# Nanobody design against the Hepatospora eriocheir Plectin/eS10 domain protein

The target is the Plectin/eS10 N-terminal domain-containing protein from Hepatospora eriocheir.

Target sequence: MSVDAKTTYKIKKYLQNNMGIVLPFDKREHHEDLDLPVGVIQTAMKKFISFKMVECYGNWRHAWYFLTESGHKTLTEEIGLPEEARIREENIIKN

Starting nanobody, numbered sequentially along the chain: QVQLQESGGGLVQPGGSLRLSCAASGTEDGLLYAGWYRQAPGKERELVASIFPGDITRYAESVEGRFTISRDNVKNTLYLQMNSLKPEDTAMYYCRDFTYYSWGQGTQVTVSS

Predicted structure:
Amino acid sequence: MSVDAKTTYKIKKYLQNNMGIVLPFDKREHHEDLDLPVGVIQTAMKKFISFKMVECYGNWRHAWYFLTESGHKTLTEEIGLPEEARIREENIIKN
Amino acid sequence: QVQLQESGGGLVQPGGSLRLSCAASGTEDGLLYAGWYRQAPGKERELVASIFPGDITRYAESVEGRFTISRDNVKNTLYLQMNSLKPEDTAMYYCRDFTYYSWGQGTQVTVSS
């Protein structure tokens, strides 16, 4: 039912960096940016909706999840932004 | 398949203005959730501005008040109006479509005396 902590962190960081996420409805598809099955991300999004971290809009093909102001605050508190805006070799890892 | 083509970059003095354009082709709904990113040498690609359905916009703190994202749904074109440019805005600017994971090839903006 829940998504593991490491995967949840990837999804949360993506939401923070992109202010949201777009998903097709077919859970068997693959999200190319996160390199995760859509179904896994959908499960996380259901939880984030219940906590009012995101709002969902969509049509019959795609859903757009927009990071709310409350969600932005929550993510900043949980994962923060680096206090130092610098690039390190280990921080430039392509997933 | 969505193809994105940026234009409008160039060399400009500090305090100047530029307007970037991103023309989308290959789908009628290719810019519903889209944005501009930039990448300066030695830095990670960072989000500058995004636009959501209903023309809801968001900006990076570093550009808020100076840059304006907009789009023309008839022309399928995304815009970035950049005012009060600073040397720190020097970067390759990229257009992104989040529905189809598309990137443009980028347009160079250089702010220098």

All structures and binding outcomes here are computed predictions, and none has been measured.

Step 1. T99P/Y101F alters CDR3, where Thr99 rests against target His62 and Tyr101 against target His31 and Glu32. Predicted affinity is essentially unchanged, so the starting design remains the incumbent. In a shifted pose, Pro99 keeps the His62 contact, Phe101 keeps both partners and adds target Asp33, and binder Ile56 reaches target Trp64. Neither lost hydroxyl appears essential here.

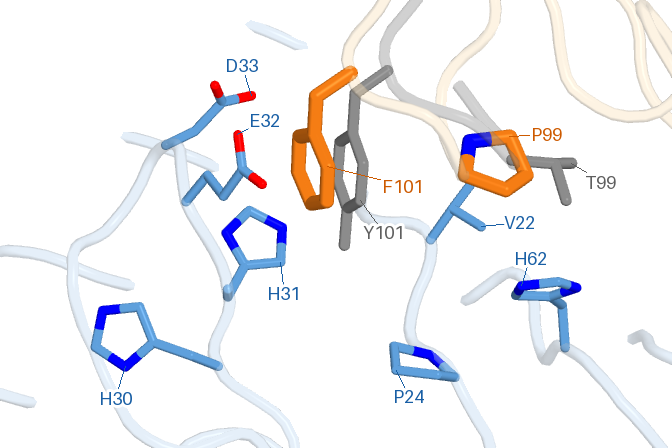
T99P/Y101F near target His31, Glu32, Asp33 and His62, with old side chains in gray, new ones in orange and target residues in blue. Only one of the repeated predictions is pictured each time, with dashes for its possible hydrogen bonds; some don't hold up in repeat predictions, and the text doesn't count them.

Step 2. In Y33F/R96K/F98L, the CDR1 residue being replaced, Tyr33, hydrogen-bonds to the backbone of target Asn18 and lies against target Ile21, Val22 and Trp64. In CDR3, Arg96 forms a salt bridge with target Asp33 and Phe98 contacts Val22. The combination is expected to enhance affinity and becomes the incumbent. The pose moves: Phe33 retains Val22 and Trp64, Lys96 preserves the salt bridge, Leu98 only grazes target Tyr14, Asn18 and Val22, and binder Thr99 gains Val22. Trimmed side chains may seat better on this nonpolar patch, but no single mutation can be credited.

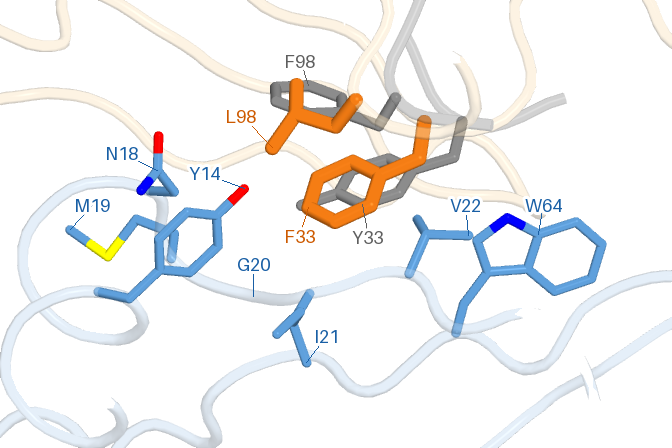
Y33F and F98L beside target Tyr14, Asn18, Val22 and Trp64.

Step 3. L98F/Y101H replaces two CDR3 residues: Leu98, with its light contacts, and Tyr101, which covers target His31, Glu32 and Asp33. This pair is expected to reduce affinity and is dropped. Phe98 returns to target Val22 as binder Thr99 loses it, while His101 keeps all three partners and hydrogen-bonds to Asp33. The bulkier residue at 98 may displace its neighbor, though the histidine could also be responsible.

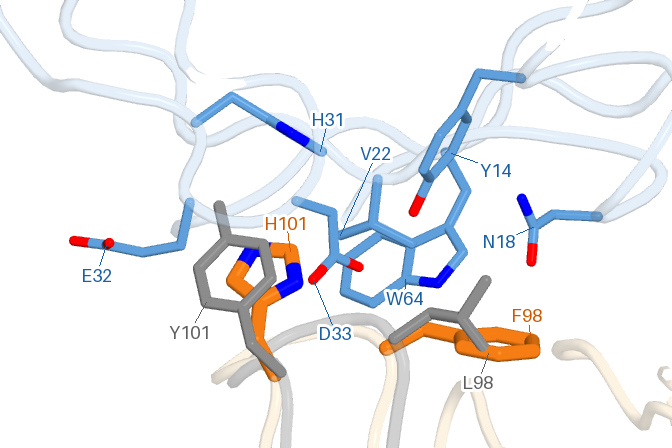
L98F/Y101H with target Val22, His31, Glu32 and Asp33.

Step 4. D29T/F33W/Y101W removes the salt bridge from CDR1 Asp29 to target Arg61. It also enlarges Phe33, on target Val22 and Trp64, and Tyr101, on the target's His31–Asp33 loop. The step is expected to reduce affinity sharply, and the incumbent stands. No reliable binding arrangement emerges, so the new contacts are unknown. The lost charge and crowding by either tryptophan are all plausible causes.

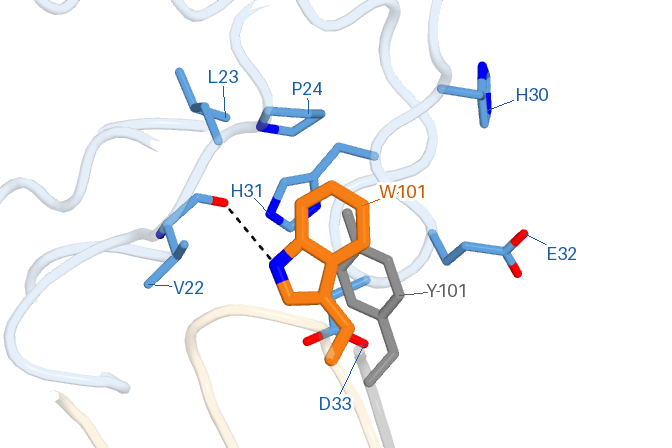
Y101W and the target loop from His30 to Asp33.

Step 5. L32G/T99D changes CDR1 Leu32, which by now has no consistent target contact, and CDR3 Thr99, which touches target Val22 and His62. Together the mutations are expected to enhance affinity, and both are carried forward. Gly32 brushes target Trp64, and Asp99 hydrogen-bonds to it. In CDR2, Ser50 gains a hydrogen bond to the backbone of target Asn18, and Phe52 reaches target Gly20. Removing the leucine may let the binder settle closer, while a carboxylate is a good acceptor for the tryptophan's NH.

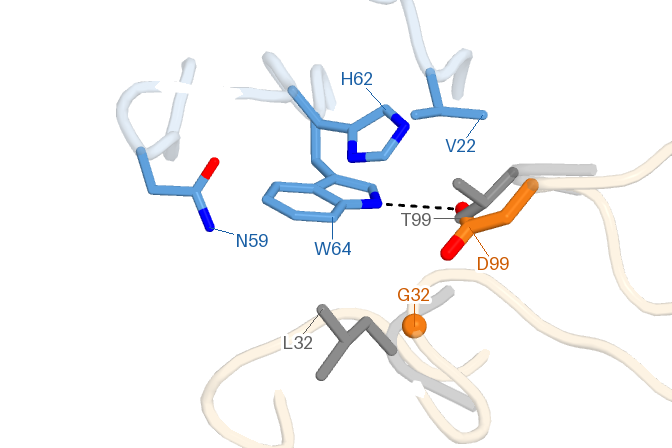
L32G/T99D around target Val22, His62 and Trp64.

Step 6. E28I/Y101H combines a mutation at CDR1 Glu28, which has no lasting target contact, with one at Tyr101 on the target's His31–Asp33 loop. The variant is expected to reduce affinity and is not kept. Ile28 finds no steady partner either, and His101 again holds the loop and hydrogen-bonds to Asp33. The histidine is therefore the likelier cause: its extra bond may not compensate for a smaller, more polar ring.

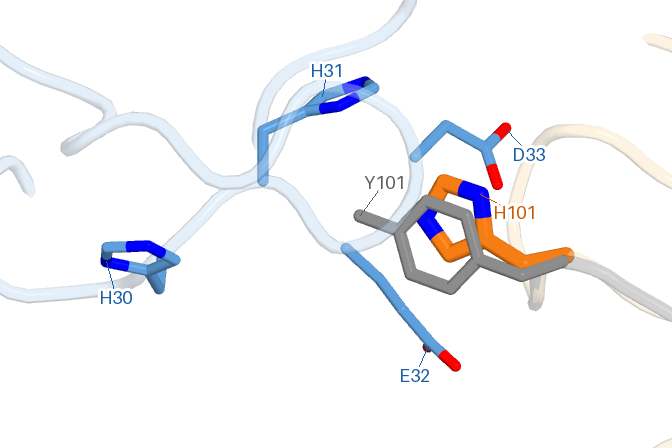
Y101H beside target His30, His31, Glu32 and Asp33.

Step 7. F33D/R58Y involves Phe33, now nestled among target Asn18, Gly20, Ile21, Val22 and Trp64, and CDR2 Arg58, which lies on target Met19 and hydrogen-bonds to the backbone of target Leu67. It is expected to reduce affinity greatly and is discarded. The modelled complex has no dependable pose. Burying a carboxylate in a largely nonpolar site is probably costly, although Tyr58 may contribute.

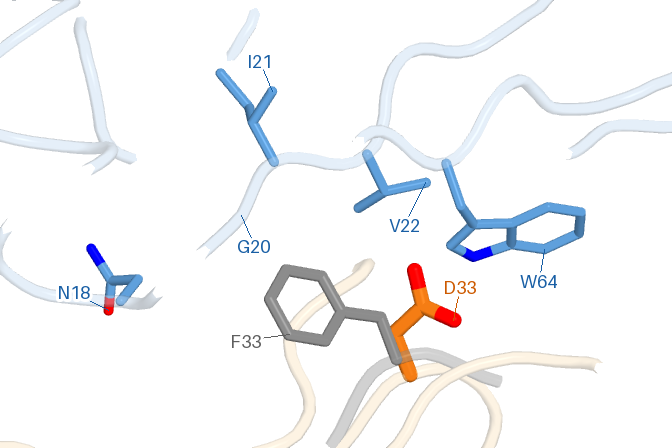
F33D laid onto the earlier design's pose, among target Asn18, Gly20, Ile21, Val22 and Trp64.

Step 8. Both mutations of I56R/R58W fall in CDR2, where Ile56 contacts target Phe66 and Arg58 engages target Met19 and the Leu67 backbone. The result is expected to enhance affinity and takes over as the incumbent. Arg56 stays on Phe66 and adds a salt bridge to target Glu55, while Trp58 lies on Met19. In CDR3, Asp99 gains target His62 and Tyr100 hydrogen-bonds to target Arg61. The Leu67 bond is lost, as are step 5's new Ser50 and Phe52 contacts and the one between Phe33 and target Ile21. The charge pair and a broad ring against methionine plausibly outweigh these losses.

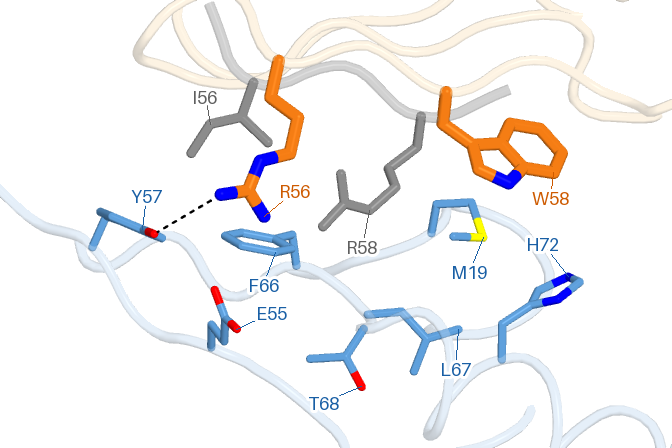
I56R/R58W with target Met19, Glu55, Phe66 and Leu67.

Step 9. L98I/Y100R acts on CDR3, where Leu98 now sits against target Asn18, and Tyr100 bonds to target Arg61 and leans on target His62. These mutations are expected to reduce affinity substantially, leaving the incumbent in place. Ile98 only skims target Tyr14 and Val22, Arg100 has no stable partner, and binder Asp99 loses His62. Binder Phe33 gains target Ile21 and binder Pro53 gains target Tyr57 and Phe66, apparently too little to compensate. Repulsion between Arg100 and Arg61 may add to the loss of the tyrosine's contacts.

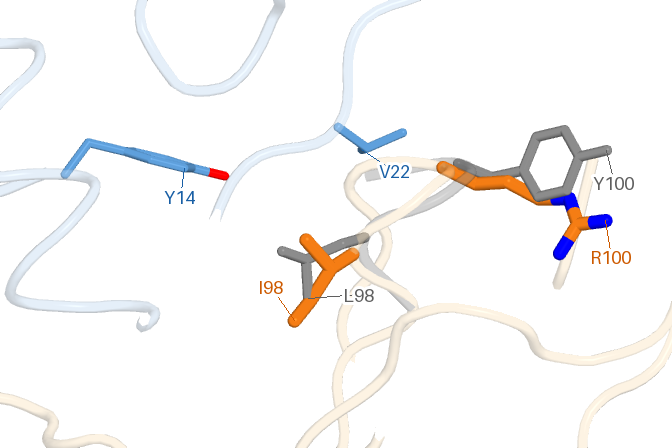
L98I/Y100R with target Tyr14 and Val22, the old binder laid onto the new pose.

Step 10. D29S/D99Y/Y100G replaces both Asp29 and Tyr100, the binder's partners for target Arg61, along with Asp99, which touches target His62 and bonds to target Trp64. The set is expected to reduce affinity and is not adopted. Ser29 and Gly100 make no persistent contacts. Tyr99 lies on target Val22 and His62 and hydrogen-bonds to the latter, but this probably cannot offset leaving Arg61 unpaired.

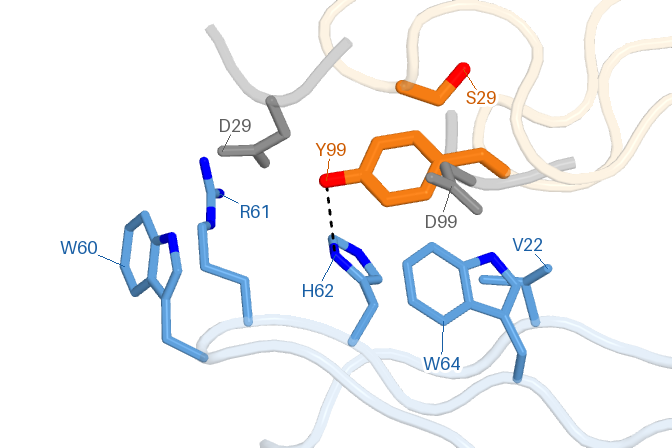
D29S and D99Y near target Val22, Arg61, His62 and Trp64.

Step 11. F33Q/D99H/Y100F alters Phe33, on target Gly20, Val22 and Trp64, together with Asp99 and Tyr100, which hydrogen-bond to target Trp64 and Arg61 respectively. The incumbent holds, as the variant is expected to reduce affinity. Gln33 bonds to the backbone of target Met19 and contacts target Phe66, while binder Leu98 picks up Gly20 and Val22. His99 touches Val22 and target His62 without the Trp64 bond, and Phe100 merely brushes target Asp33. Losing the ring at 33 and both CDR3 hydrogen bonds is the likely cost.

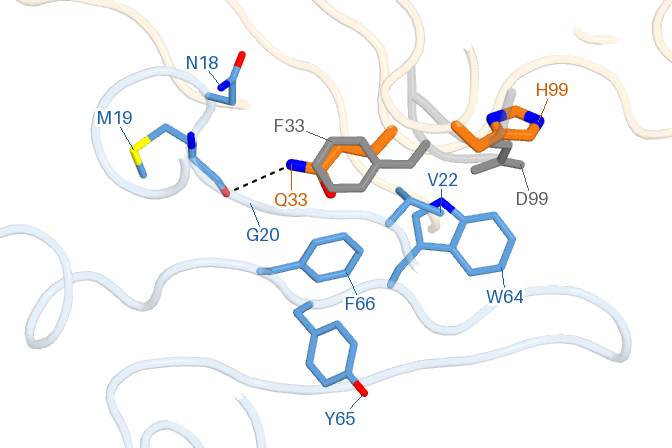
F33Q and D99H beside target Met19, Val22, Trp64 and Phe66.

Step 12. K96R/D99T restores two starting residues in CDR3, replacing Lys96, paired with target Asp33, and Asp99, on target His62 and Trp64. Affinity is expected to stay about level, and the incumbent is retained. Arg96 keeps the salt bridge. Thr99 holds His62 without the Trp64 bond, and binder Tyr100 loses target Arg61 and His62. New packing may balance this, as binder Phe33, Pro53 and Leu98 gain target Phe66, Tyr57 and Val22 respectively. Aspartate at 99 thus seems replaceable.

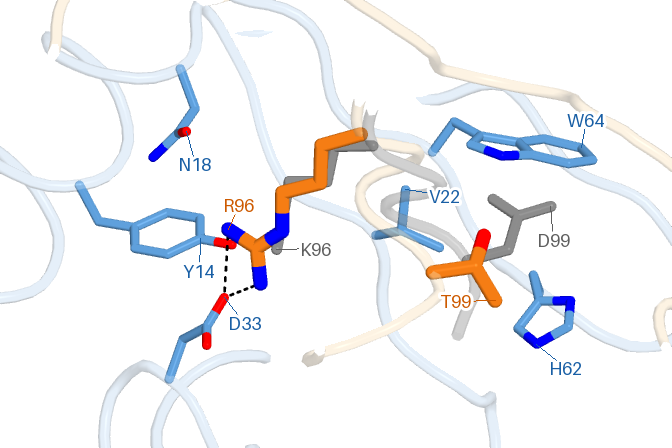
K96R/D99T with target Val22, Asp33, His62 and Trp64.

Step 13. S50A/F52L shrinks two CDR2 residues: Ser50, in slight contact with target Asn18 and Met19, and Phe52, against target Phe66. This is expected to reduce affinity, so neither is kept. Ala50 has no regular contact, while Leu52 stays on Phe66, joined by binder Phe33. The pose shifts, Asp99 loses target His62, and Tyr100 loses both His62 and target Arg61. The original CDR2 residues may help set the angle at which CDR3 meets the target.

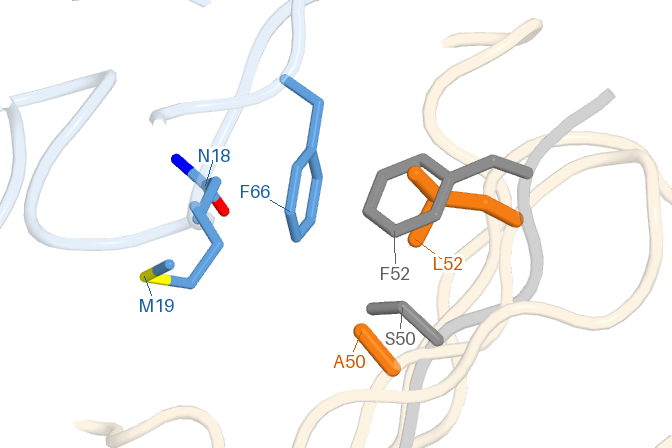
S50A/F52L next to target Asn18, Met19 and Phe66.

Step 14. W58Y/D99M exchanges Trp58, on target Met19, and Asp99, on target His62 and Trp64. The pair is expected to reduce affinity by a wide margin and is rejected. Tyr58 still contacts Met19, and Met99 spreads across target Val22, His62 and Trp64 with no hydrogen bond. In the altered pose, binder Phe33 gains target Ile21 and Tyr100 loses its bond to target Arg61. A smaller ring at 58 or excess bulk at 99 could be responsible, but the contacts do not explain so large a drop.

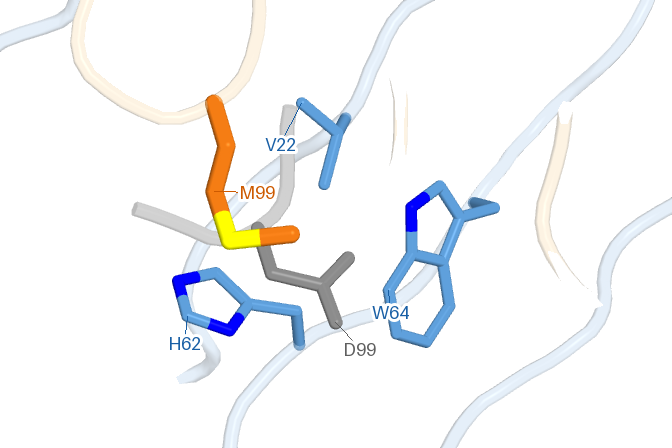
D99M among target Val22, His62 and Trp64.

Step 15. D99T/Y101H revisits Asp99, bonded to target Trp64, and Tyr101, on the target's His31–Asp33 loop. The design is expected to reduce affinity relative to the incumbent, which stays. Thr99 contacts target Val22 and His62, His101 again bonds to Asp33, and Tyr100 loses its bond to target Arg61. Since D99T is tolerated alongside K96R in step 12, suspicion falls on the histidine.

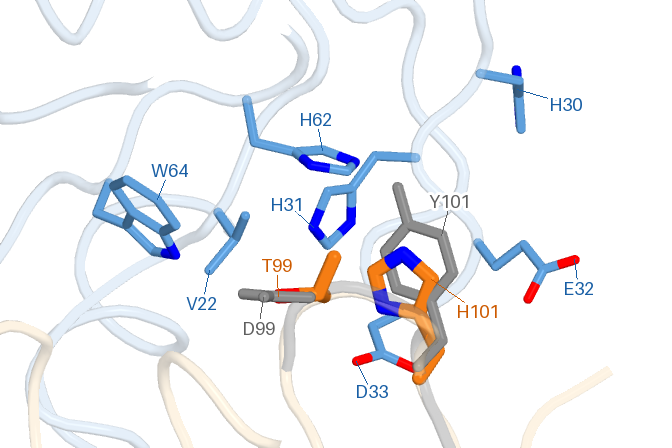
D99T/Y101H with target Val22, His31, Asp33, His62 and Trp64.

Step 16. R56I/Y101H replaces Arg56, which pairs with target Glu55 and lies on target Phe66, and Tyr101 on the target's His31–Asp33 loop. It is expected to reduce affinity steeply and is set aside. Ile56 keeps only Phe66, and His101 makes the same contacts as before. The loss is larger than in the other Y101H steps, which suggests that the Glu55 salt bridge matters.

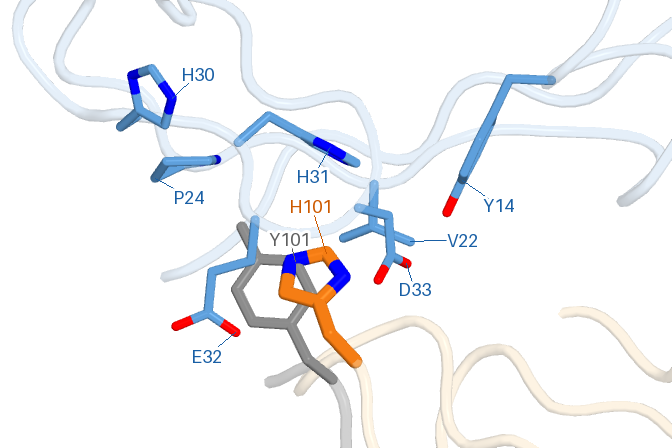
Y101H beside target His30, His31, Glu32 and Asp33.

The best design overall comes from step 8 and carries L32G/Y33F/I56R/R58W/R96K/F98L/T99D. It is expected to enhance affinity greatly over the start, and its interface is modelled with moderate confidence.

Final sequence: QVQLQESGGGLVQPGGSLRLSCAASGTEDGLGFAGWYRQAPGKERELVASIFPGDRTWYAESVEGRFTISRDNVKNTLYLQMNSLKPEDTAMYYCKDLDYYSWGQGTQVTVSS

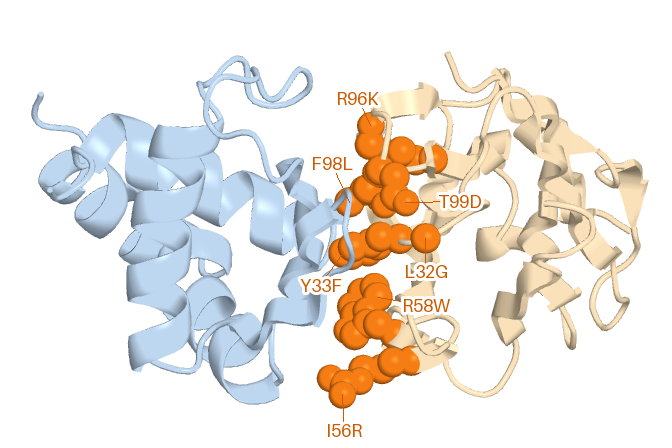
The final complex, with the target in pale blue, the binder in pale orange and side chains that differ from the start as orange spheres.

The predictions favor a largely nonpolar core flanked by matched charges, although every step combines mutations, so preferences at single positions are inferred. In the core, binder Phe33 covers target Gly20, Val22 and Trp64, Pro53 also meets Trp64, Phe52 lies on target Phe66, and Trp58 on target Met19. Framework Tyr37 hydrogen-bonds to target Asn18, which Leu47 and Leu98 also contact. Glycine at 32 accompanies one of the gains.

Around the core, the models favor Arg56 for target Glu55, lysine or arginine at 96 for target Asp33, and Asp29 with Tyr100 for target Arg61. Position 99 suits a compact residue beside target His62, such as aspartate or threonine. Position 101 suits tyrosine, or possibly phenylalanine, against the target's His31–Asp33 loop.

The predictions disfavor variants with aspartate, glutamine or tryptophan at 33, tyrosine at 58, bulky residues at 99, or any tested replacement of Asp29 or Tyr100. An added hydrogen bond is no guarantee of a gain: His101 forms one each time, yet every design carrying it is expected to reduce affinity.